# Mutating a minibinder against the CheD deamidase

The target is a probable chemoreceptor glutamine deamidase, CheD, from Bacillota. The site is mostly loops, mixing greasy side chains with polar and charged ones.

Target sequence: MKKIRVKMADLNVGKEDDILITSGLGSCVGIALYDPRTKVGGLAHIMLPKAPNNRKNNNPAKYADTAIRLLLDELERARASKRRLVAKIAGGAQMFKFDNANSQMQIGARNAEAVKEILKKEKIKLLAEDVGKDYGRTMEFHLKDNKVLIKTVKGEDQVL

Starting binder, a 63-residue helical minibinder: QEKKYEKEAEKIMKEAIEAVNNGDKKKAKKATDKFFKLYDKVGGYFNVKDIDAATYALAFAYQ

Predicted starting complex, target first:
Amino acid sequence: MKKIRVKMADLNVGKEDDILITSGLGSCVGIALYDPRTKVGGLAHIMLPKAPNNRKNNNPAKYADTAIRLLLDELERARASKRRLVAKIAGGAQMFKFDNANSQMQIGARNAEAVKEILKKEKIKLLAEDVGKDYGRTMEFHLKDNKVLIKTVKGEDQVL
Amino acid sequence: QEKKYEKEAEKIMKEAIEAVNNGDKKKAKKATDKFFKLYDKVGGYFNVKDIDAATYALAFAYQ
């Protein structure tokens, strides 16, 4: 068993006895994908909903669209099957209000929406979510049983 | 280690918020560049509010 930390704009995969952890989920979204047959899973911590078209994307894990593609590739390399994957997500909070902000600056909501749209397009069932609100989250993904613990500064854990 | 850089993080967050509020994409980009440099230096241990301010500045700079 090992605890695998996933930094902001990063992703990793693990196997049955591993725990994948990401913290600092404000407007960012944590994406947990799990193959219940192999108990292989992966966790991504994305910052923005879509990779820019007009530049090289040197960090695919930063953006929901490229992060999910890379996570799927890494999961298949680890012997998970895309058709068996199920998902749980958390984050997408709004923790700041900017004076010059508009709907495009509701990054948390945009991230959560983009992730859900991509999961639907990829036919990956979303089993549970804890998105929105105005507080930060830590996401702890247990691959043994697909439990996702959500920890906040208020101290009450939630299980997804 | 996070406390060692806490004042620098606060300065970057203030710059990011001011740049977005003033509609200044160039300054928003500079603030996000400073944020990622500090984030790498401290090994990824960062306050969630500072992460979020940098995320908003990044989105603003590249929209």

Every structure and binding effect here comes from prediction, not laboratory testing. All mutations are in the binder. Each mutant is built on the best design so far and compared with it, and only improvements carry forward.

## 1. Ile17→Ser/Tyr45→Leu

The way I see it, Ile17→Ser/Tyr45→Leu is a predicted non-event for binding. Binder Ile17 lies against target Phe96 and Phe98, while the smaller serine reaches only Phe98. Position 45 hardly meets the target either way. A new hydrogen bond from binder Asn21 to target Asp99 may offset the lost packing.

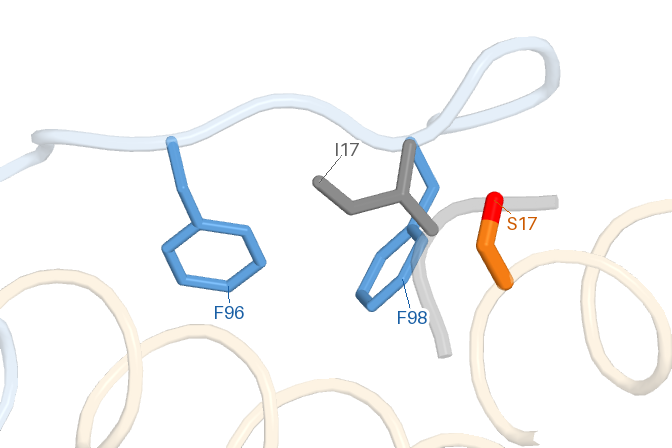
Ile17→Ser beside target Phe96 and Phe98, with the old side chain gray, the new one orange and target residues blue. Only one of the repeated predictions is pictured each time, with dashes for its possible hydrogen bonds; only those that persist from model to model count as bonds in the text.

## 2. Ala59→Glu

Carrying Ala59→Glu, the binder is predicted to bind like the best design so far. The glutamate, on helix 3, trades alanine's contact with target Ile107 for Leu48 and a salt bridge to Arg110. Exposed salt bridges often barely repay the cost of shedding water, which may apply here.

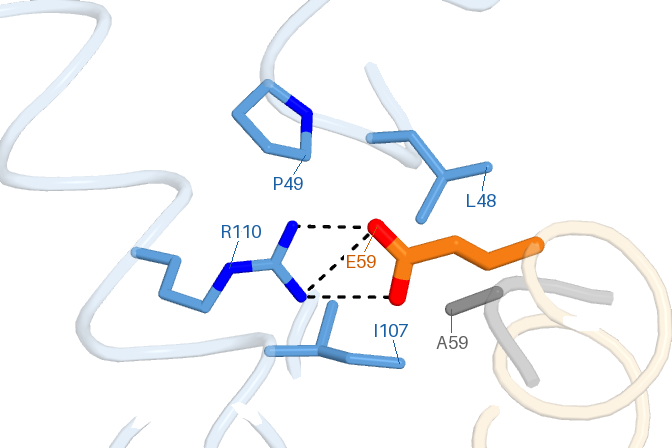
Ala59→Glu with target Leu48, Ile107 and Arg110.

## 3. Gln63→Lys

Summary for Gln63→Lys: a neutral change in predicted binding. Both versions of this terminal residue only graze target Met105. Binder Tyr56 gains a hydrogen bond to the backbone of target Ile107, without evident benefit.

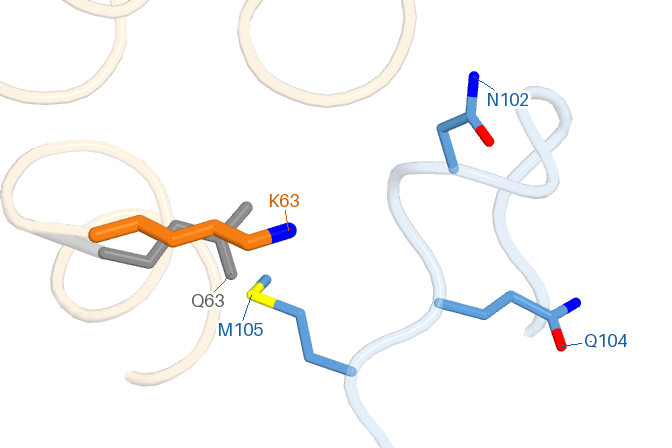
Gln63→Lys near target Gln104 and Met105.

## 4. Thr55→Tyr/Ala59→Asn

With Thr55→Tyr/Ala59→Asn, the binder may well bind far less avidly, according to the model. Binder Thr55 and Ala59 normally rest on target Met47 and Ile107, respectively, and the mutant cannot be placed reliably. I suspect the tyrosine ring is too bulky, though the asparagine could contribute.

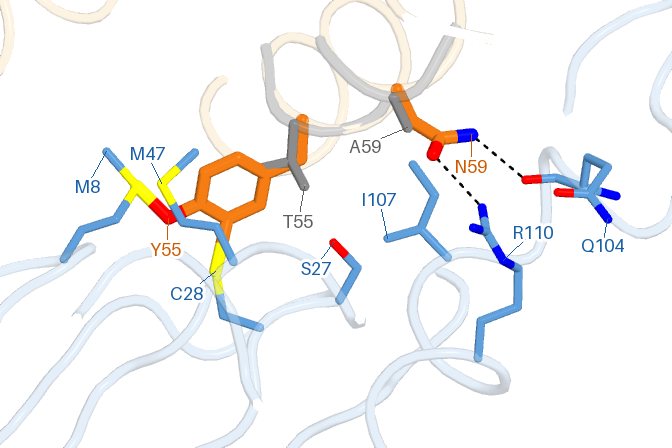
Thr55→Tyr/Ala59→Asn with target Met47, Ile107 and Arg110.

## 5. Gly23→Asn/Tyr62→Arg

Gly23→Asn/Tyr62→Arg leaves predicted binding as is. Binder Asn23, in a loop, adds a hydrogen bond to target Asn100. Binder Tyr62 leans on target Arg55, whereas the arginine meets Pro52 and Tyr63 and brings a like charge near Arg55. The effects may cancel, or both may be small.

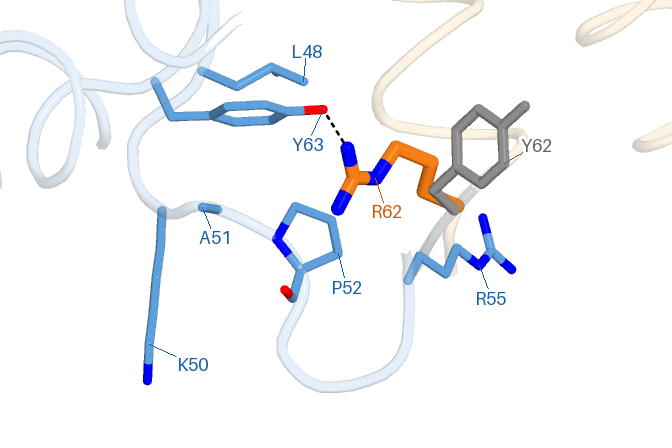
Tyr62→Arg among target Pro52, Arg55 and Tyr63.

## 6. Tyr39→Val/Val48→Met

The Tyr39→Val/Val48→Met mutant classifies as affinity-reducing in the prediction, with no trustworthy bound arrangement. Binder Tyr39 normally covers target Met8 and hydrogen-bonds to its backbone, which valine's side chain cannot do. Binder Val48 nestles among target Gly24, Leu25, Met95 and Gly136, where methionine may be too long. Either could be responsible.

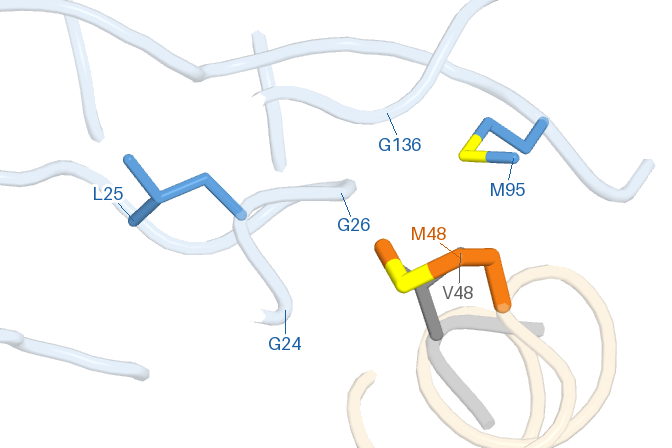
Val48→Met with target Gly24, Leu25, Met95 and Gly136.

## 7. Asn22→Ser/Tyr62→Trp

As I read it, Asn22→Ser/Tyr62→Trp does little to predicted binding. The serine gives up a faint contact with target Asn100, and the ring at binder position 62 moves from target Arg55 to Pro52. This edge seems to accept various large side chains.

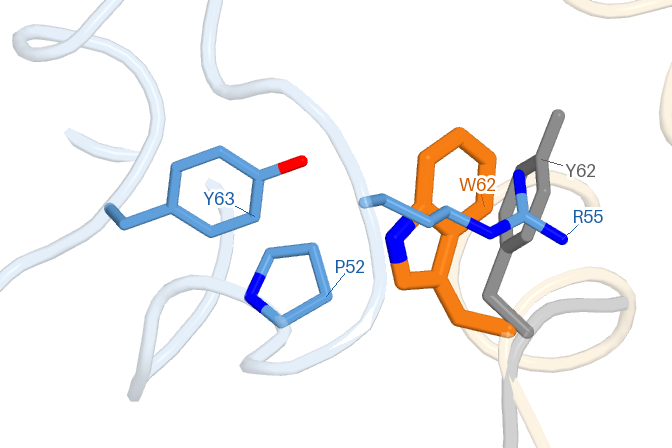
Tyr62→Trp beside target Pro52, Arg55 and Tyr63.

## 8. Thr55→Val

Carrying Thr55→Val, the binder is predicted to bind better, and this becomes the best design so far. Valine keeps threonine's shape and its contact with target Met47, but replaces a hydroxyl with a methyl. No new contact appears, so the likely benefit is no longer burying a polar group against a greasy surface.

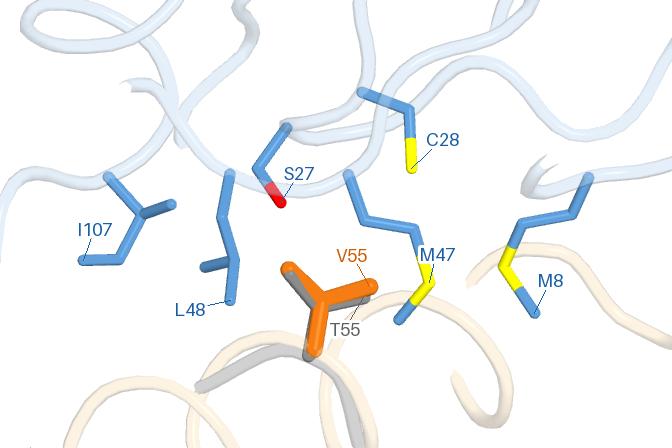
Thr55→Val with target Met47, Leu48 and Ile107.

## 9. Phe36→Trp/Leu58→Glu

Summary for Phe36→Trp/Leu58→Glu: a predicted improvement, and both mutations carry forward. The tryptophan, on helix 2, keeps phenylalanine's contacts with target Met8 and Met47. The glutamate trades leucine's packing on target Leu48 for a salt bridge with Lys62. Both a broader ring and a complementary charge could help, and I cannot separate them.

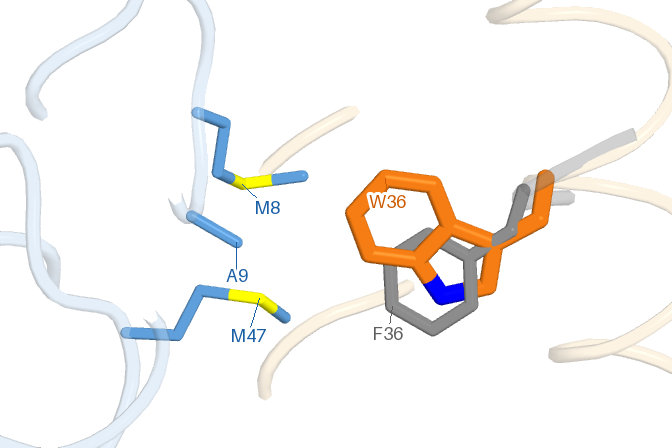
Phe36→Trp against target Met8, Ala9 and Met47.

## 10. Val48→Met/Asp52→Gln/Tyr56→Met

With Val48→Met/Asp52→Gln/Tyr56→Met, the modelled binder may well hold on far less avidly. Binder Met48 retains valine's contacts and adds target Arg137. Binder Asp52 hydrogen-bonds to both the side chain and backbone of target Ser27, while glutamine bonds to the Met95 backbone instead. Replacing binder Tyr56 loses target Phe96 and a hydrogen bond to the Met105 backbone. These losses probably add up.

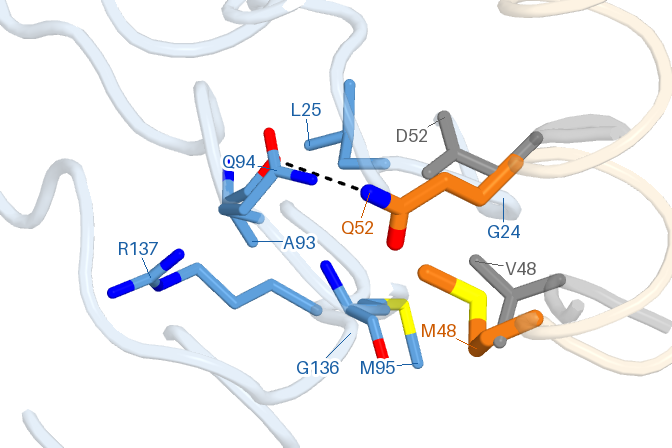
Asp52→Gln and Val48→Met with target Gly24, Gln94, Met95 and Arg137.

## 11. Glu58→Met/Tyr62→Trp/Gln63→Arg

Glu58→Met/Tyr62→Trp/Gln63→Arg weakens predicted binding. The methionine touches target Met47, Leu48 and Lys62 but cannot form glutamate's salt bridge. Binder Trp62 stays on target Arg55, and binder Arg63 makes only glancing contacts. Since positions 62 and 63 tolerate earlier changes, the missing salt bridge is my main suspect.

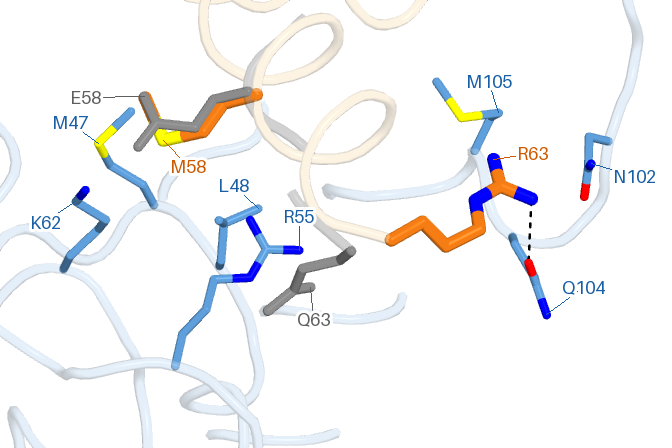
Gln63→Arg and Glu58→Met with target Met47, Leu48, Arg55 and Lys62.

## 12. Val20→Ile/Ile51→Leu/Ala59→Lys

The Val20→Ile/Ile51→Leu/Ala59→Lys mutant classifies as affinity-enhancing in the prediction and becomes the best design so far. Binder Ile20 stays on target Phe98, and binder Leu51 reaches target Gly24 as well as Met8. The lysine spans target Leu48 and Ile107, presumably using its hydrocarbon stem. Fuller packing is a plausible explanation, but no single mutation can take the credit.

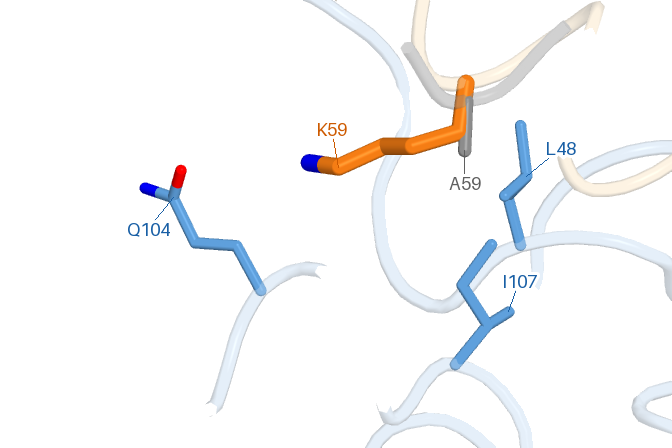
Ala59→Lys with target Leu48, Gln104 and Ile107.

## 13. Asp50→Gln/Ala54→Val

To my eye, Asp50→Gln/Ala54→Val is a gain for predicted binding, and both mutations are kept. Neither new side chain steadily touches the target, so direct contacts don't explain it. Helix 2 may settle differently: binder Tyr39 gains packing on target Met8 as binder Trp36 loses it, and binder Asp40 gains a backbone hydrogen bond to target Lys7.

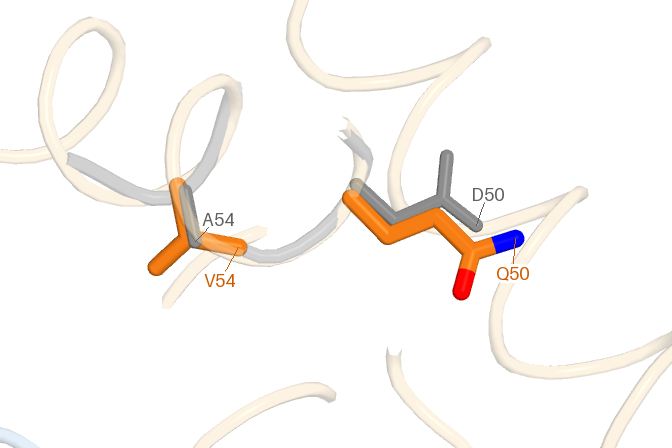
Ala54→Val and Asp50→Gln, with no target residue close enough to draw.

## 14. Asp40→Trp

Carrying Asp40→Trp, the binder is expected to bind like the best design so far. The backbone hydrogen bond to target Lys7 survives, and the ring adds contact with target Lys7 and Asp10. These charged neighbours probably offer little hydrophobic reward.

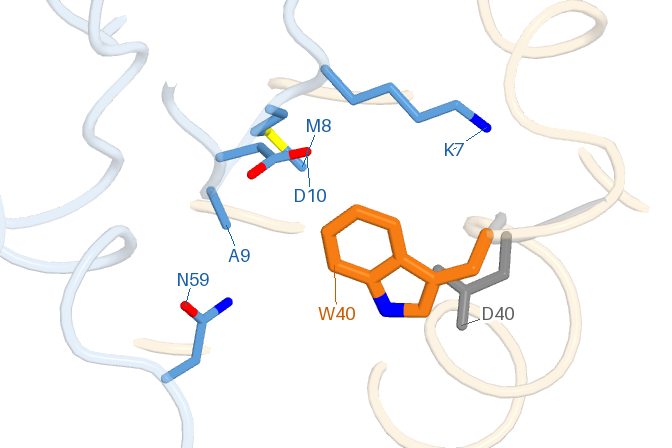
Asp40→Trp beside target Lys7 and Asp10.

## 15. Asp52→His

Summary for Asp52→His: a predicted setback. Histidine abandons target Gly26 and Ser27, shifts toward Gln94 and Met95, and hydrogen-bonds to the Phe96 backbone. Binder Ala53 and Tyr56 also lose target Phe96. This lone mutation suggests that a short carboxylate suits the Ser27 loop in a way the replacement bonds cannot match.

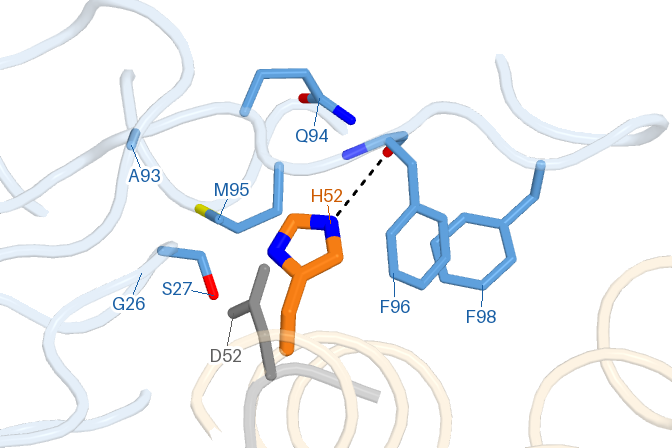
Asp52→His among target Gly26, Ser27, Gln94, Met95 and Phe96.

## 16. Met13→Lys/Glu18→Asp

With Met13→Lys/Glu18→Asp, the binder may well bind just as before, going by the model. On helix 1, the lysine picks up target Phe96, while position 18 stays clear of the interface. Binder Ile20 loses a backbone hydrogen bond to target Asn100, perhaps an even trade.

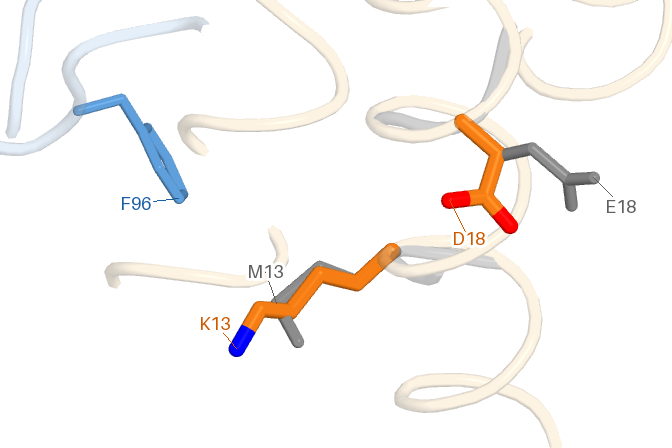
Met13→Lys/Glu18→Asp with target Phe96.

## 17. Phe60→Tyr

Phe60→Tyr leaves predicted binding essentially unchanged. The phenylalanine only brushes target Met105 and the tyrosine has no lasting partner, so the added hydroxyl apparently has nothing to do.

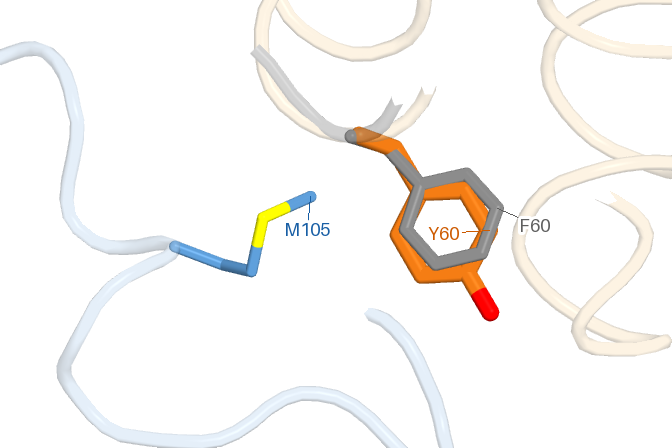
Phe60→Tyr near target Met105.

## 18. Asp40→Glu/Asp52→Gln

The Asp40→Glu/Asp52→Gln mutant classifies as affinity-reducing in the prediction. Binder position 40 loses its backbone bond to target Lys7. The glutamine bonds to the backbones of target Ala93, Met95 and Phe96, but drops aspartate's hydrogen bonds to Ser27. That loss recurs with every replacement of binder Asp52, making it the likelier cause.

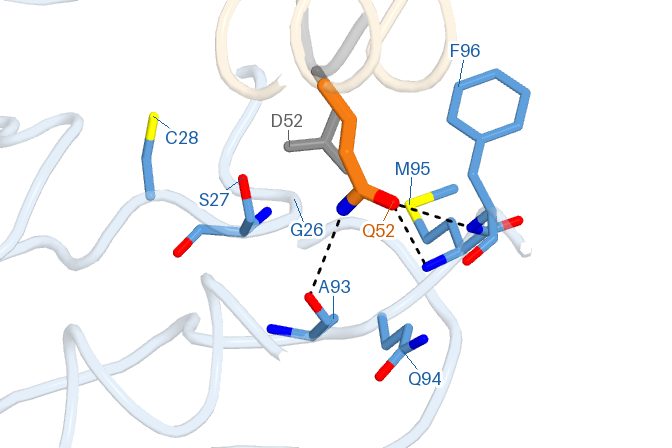
Asp52→Gln with target Ser27, Ala93, Met95 and Phe96.

## 19. Glu18→Asp/Lys29→Ile

The way I see it, Glu18→Asp/Lys29→Ile makes no real difference to predicted binding. Neither position has a steady target contact before or after, which probably explains the indifference.

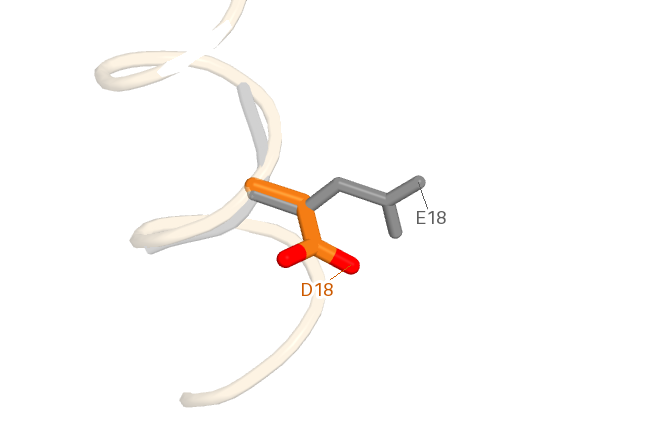
Glu18→Asp, with no target residue close enough to draw.

## What this target wants

The best design overall is mutant 13, carrying Val20→Ile/Phe36→Trp/Asp50→Gln/Ile51→Leu/Ala54→Val/Thr55→Val/Leu58→Glu/Ala59→Lys. It has a confidently modelled interface and is predicted to bind far better than the starting binder.

Final sequence: QEKKYEKEAEKIMKEAIEAINNGDKKKAKKATDKFWKLYDKVGGYFNVKQLDAVVYAEKFAYQ

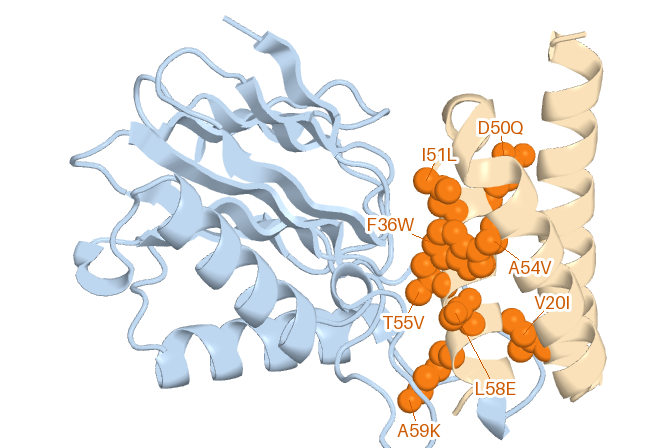
The final complex, with the target pale blue, the binder pale orange and side chains that differ from the start as orange spheres.

The predictions favor a helix 3 that combines specific polar partners with snug hydrophobic packing. The clearest preferences are binder Asp52, hydrogen-bonded to target Ser27, and a small nonpolar residue, binder Val55, against target Met47 and Ile107. An acid at binder position 58 facing target Lys62 also looks favorable, though it is never tested alone.

Around these, the modelled interface uses binder Val48 and Leu51 beside target Gly24, and binder Lys59 across target Leu48 and Ile107. Binder Tyr56, Ile17 and Ile20 cover the patch around target Phe96 and Phe98, while aromatic binder residues Phe35, Trp36 and Tyr39 cover target Met8 and Met47. Binder positions 50 and 54 seem to help indirectly.

The predictions argue against replacing binder Asp52 with histidine or glutamine. Less directly, they discourage bulk at binder positions 48 and 55 and the removal of binder Tyr39 or Tyr56. Extra contacts at the rim earn little, and so does a salt bridge to target Arg110.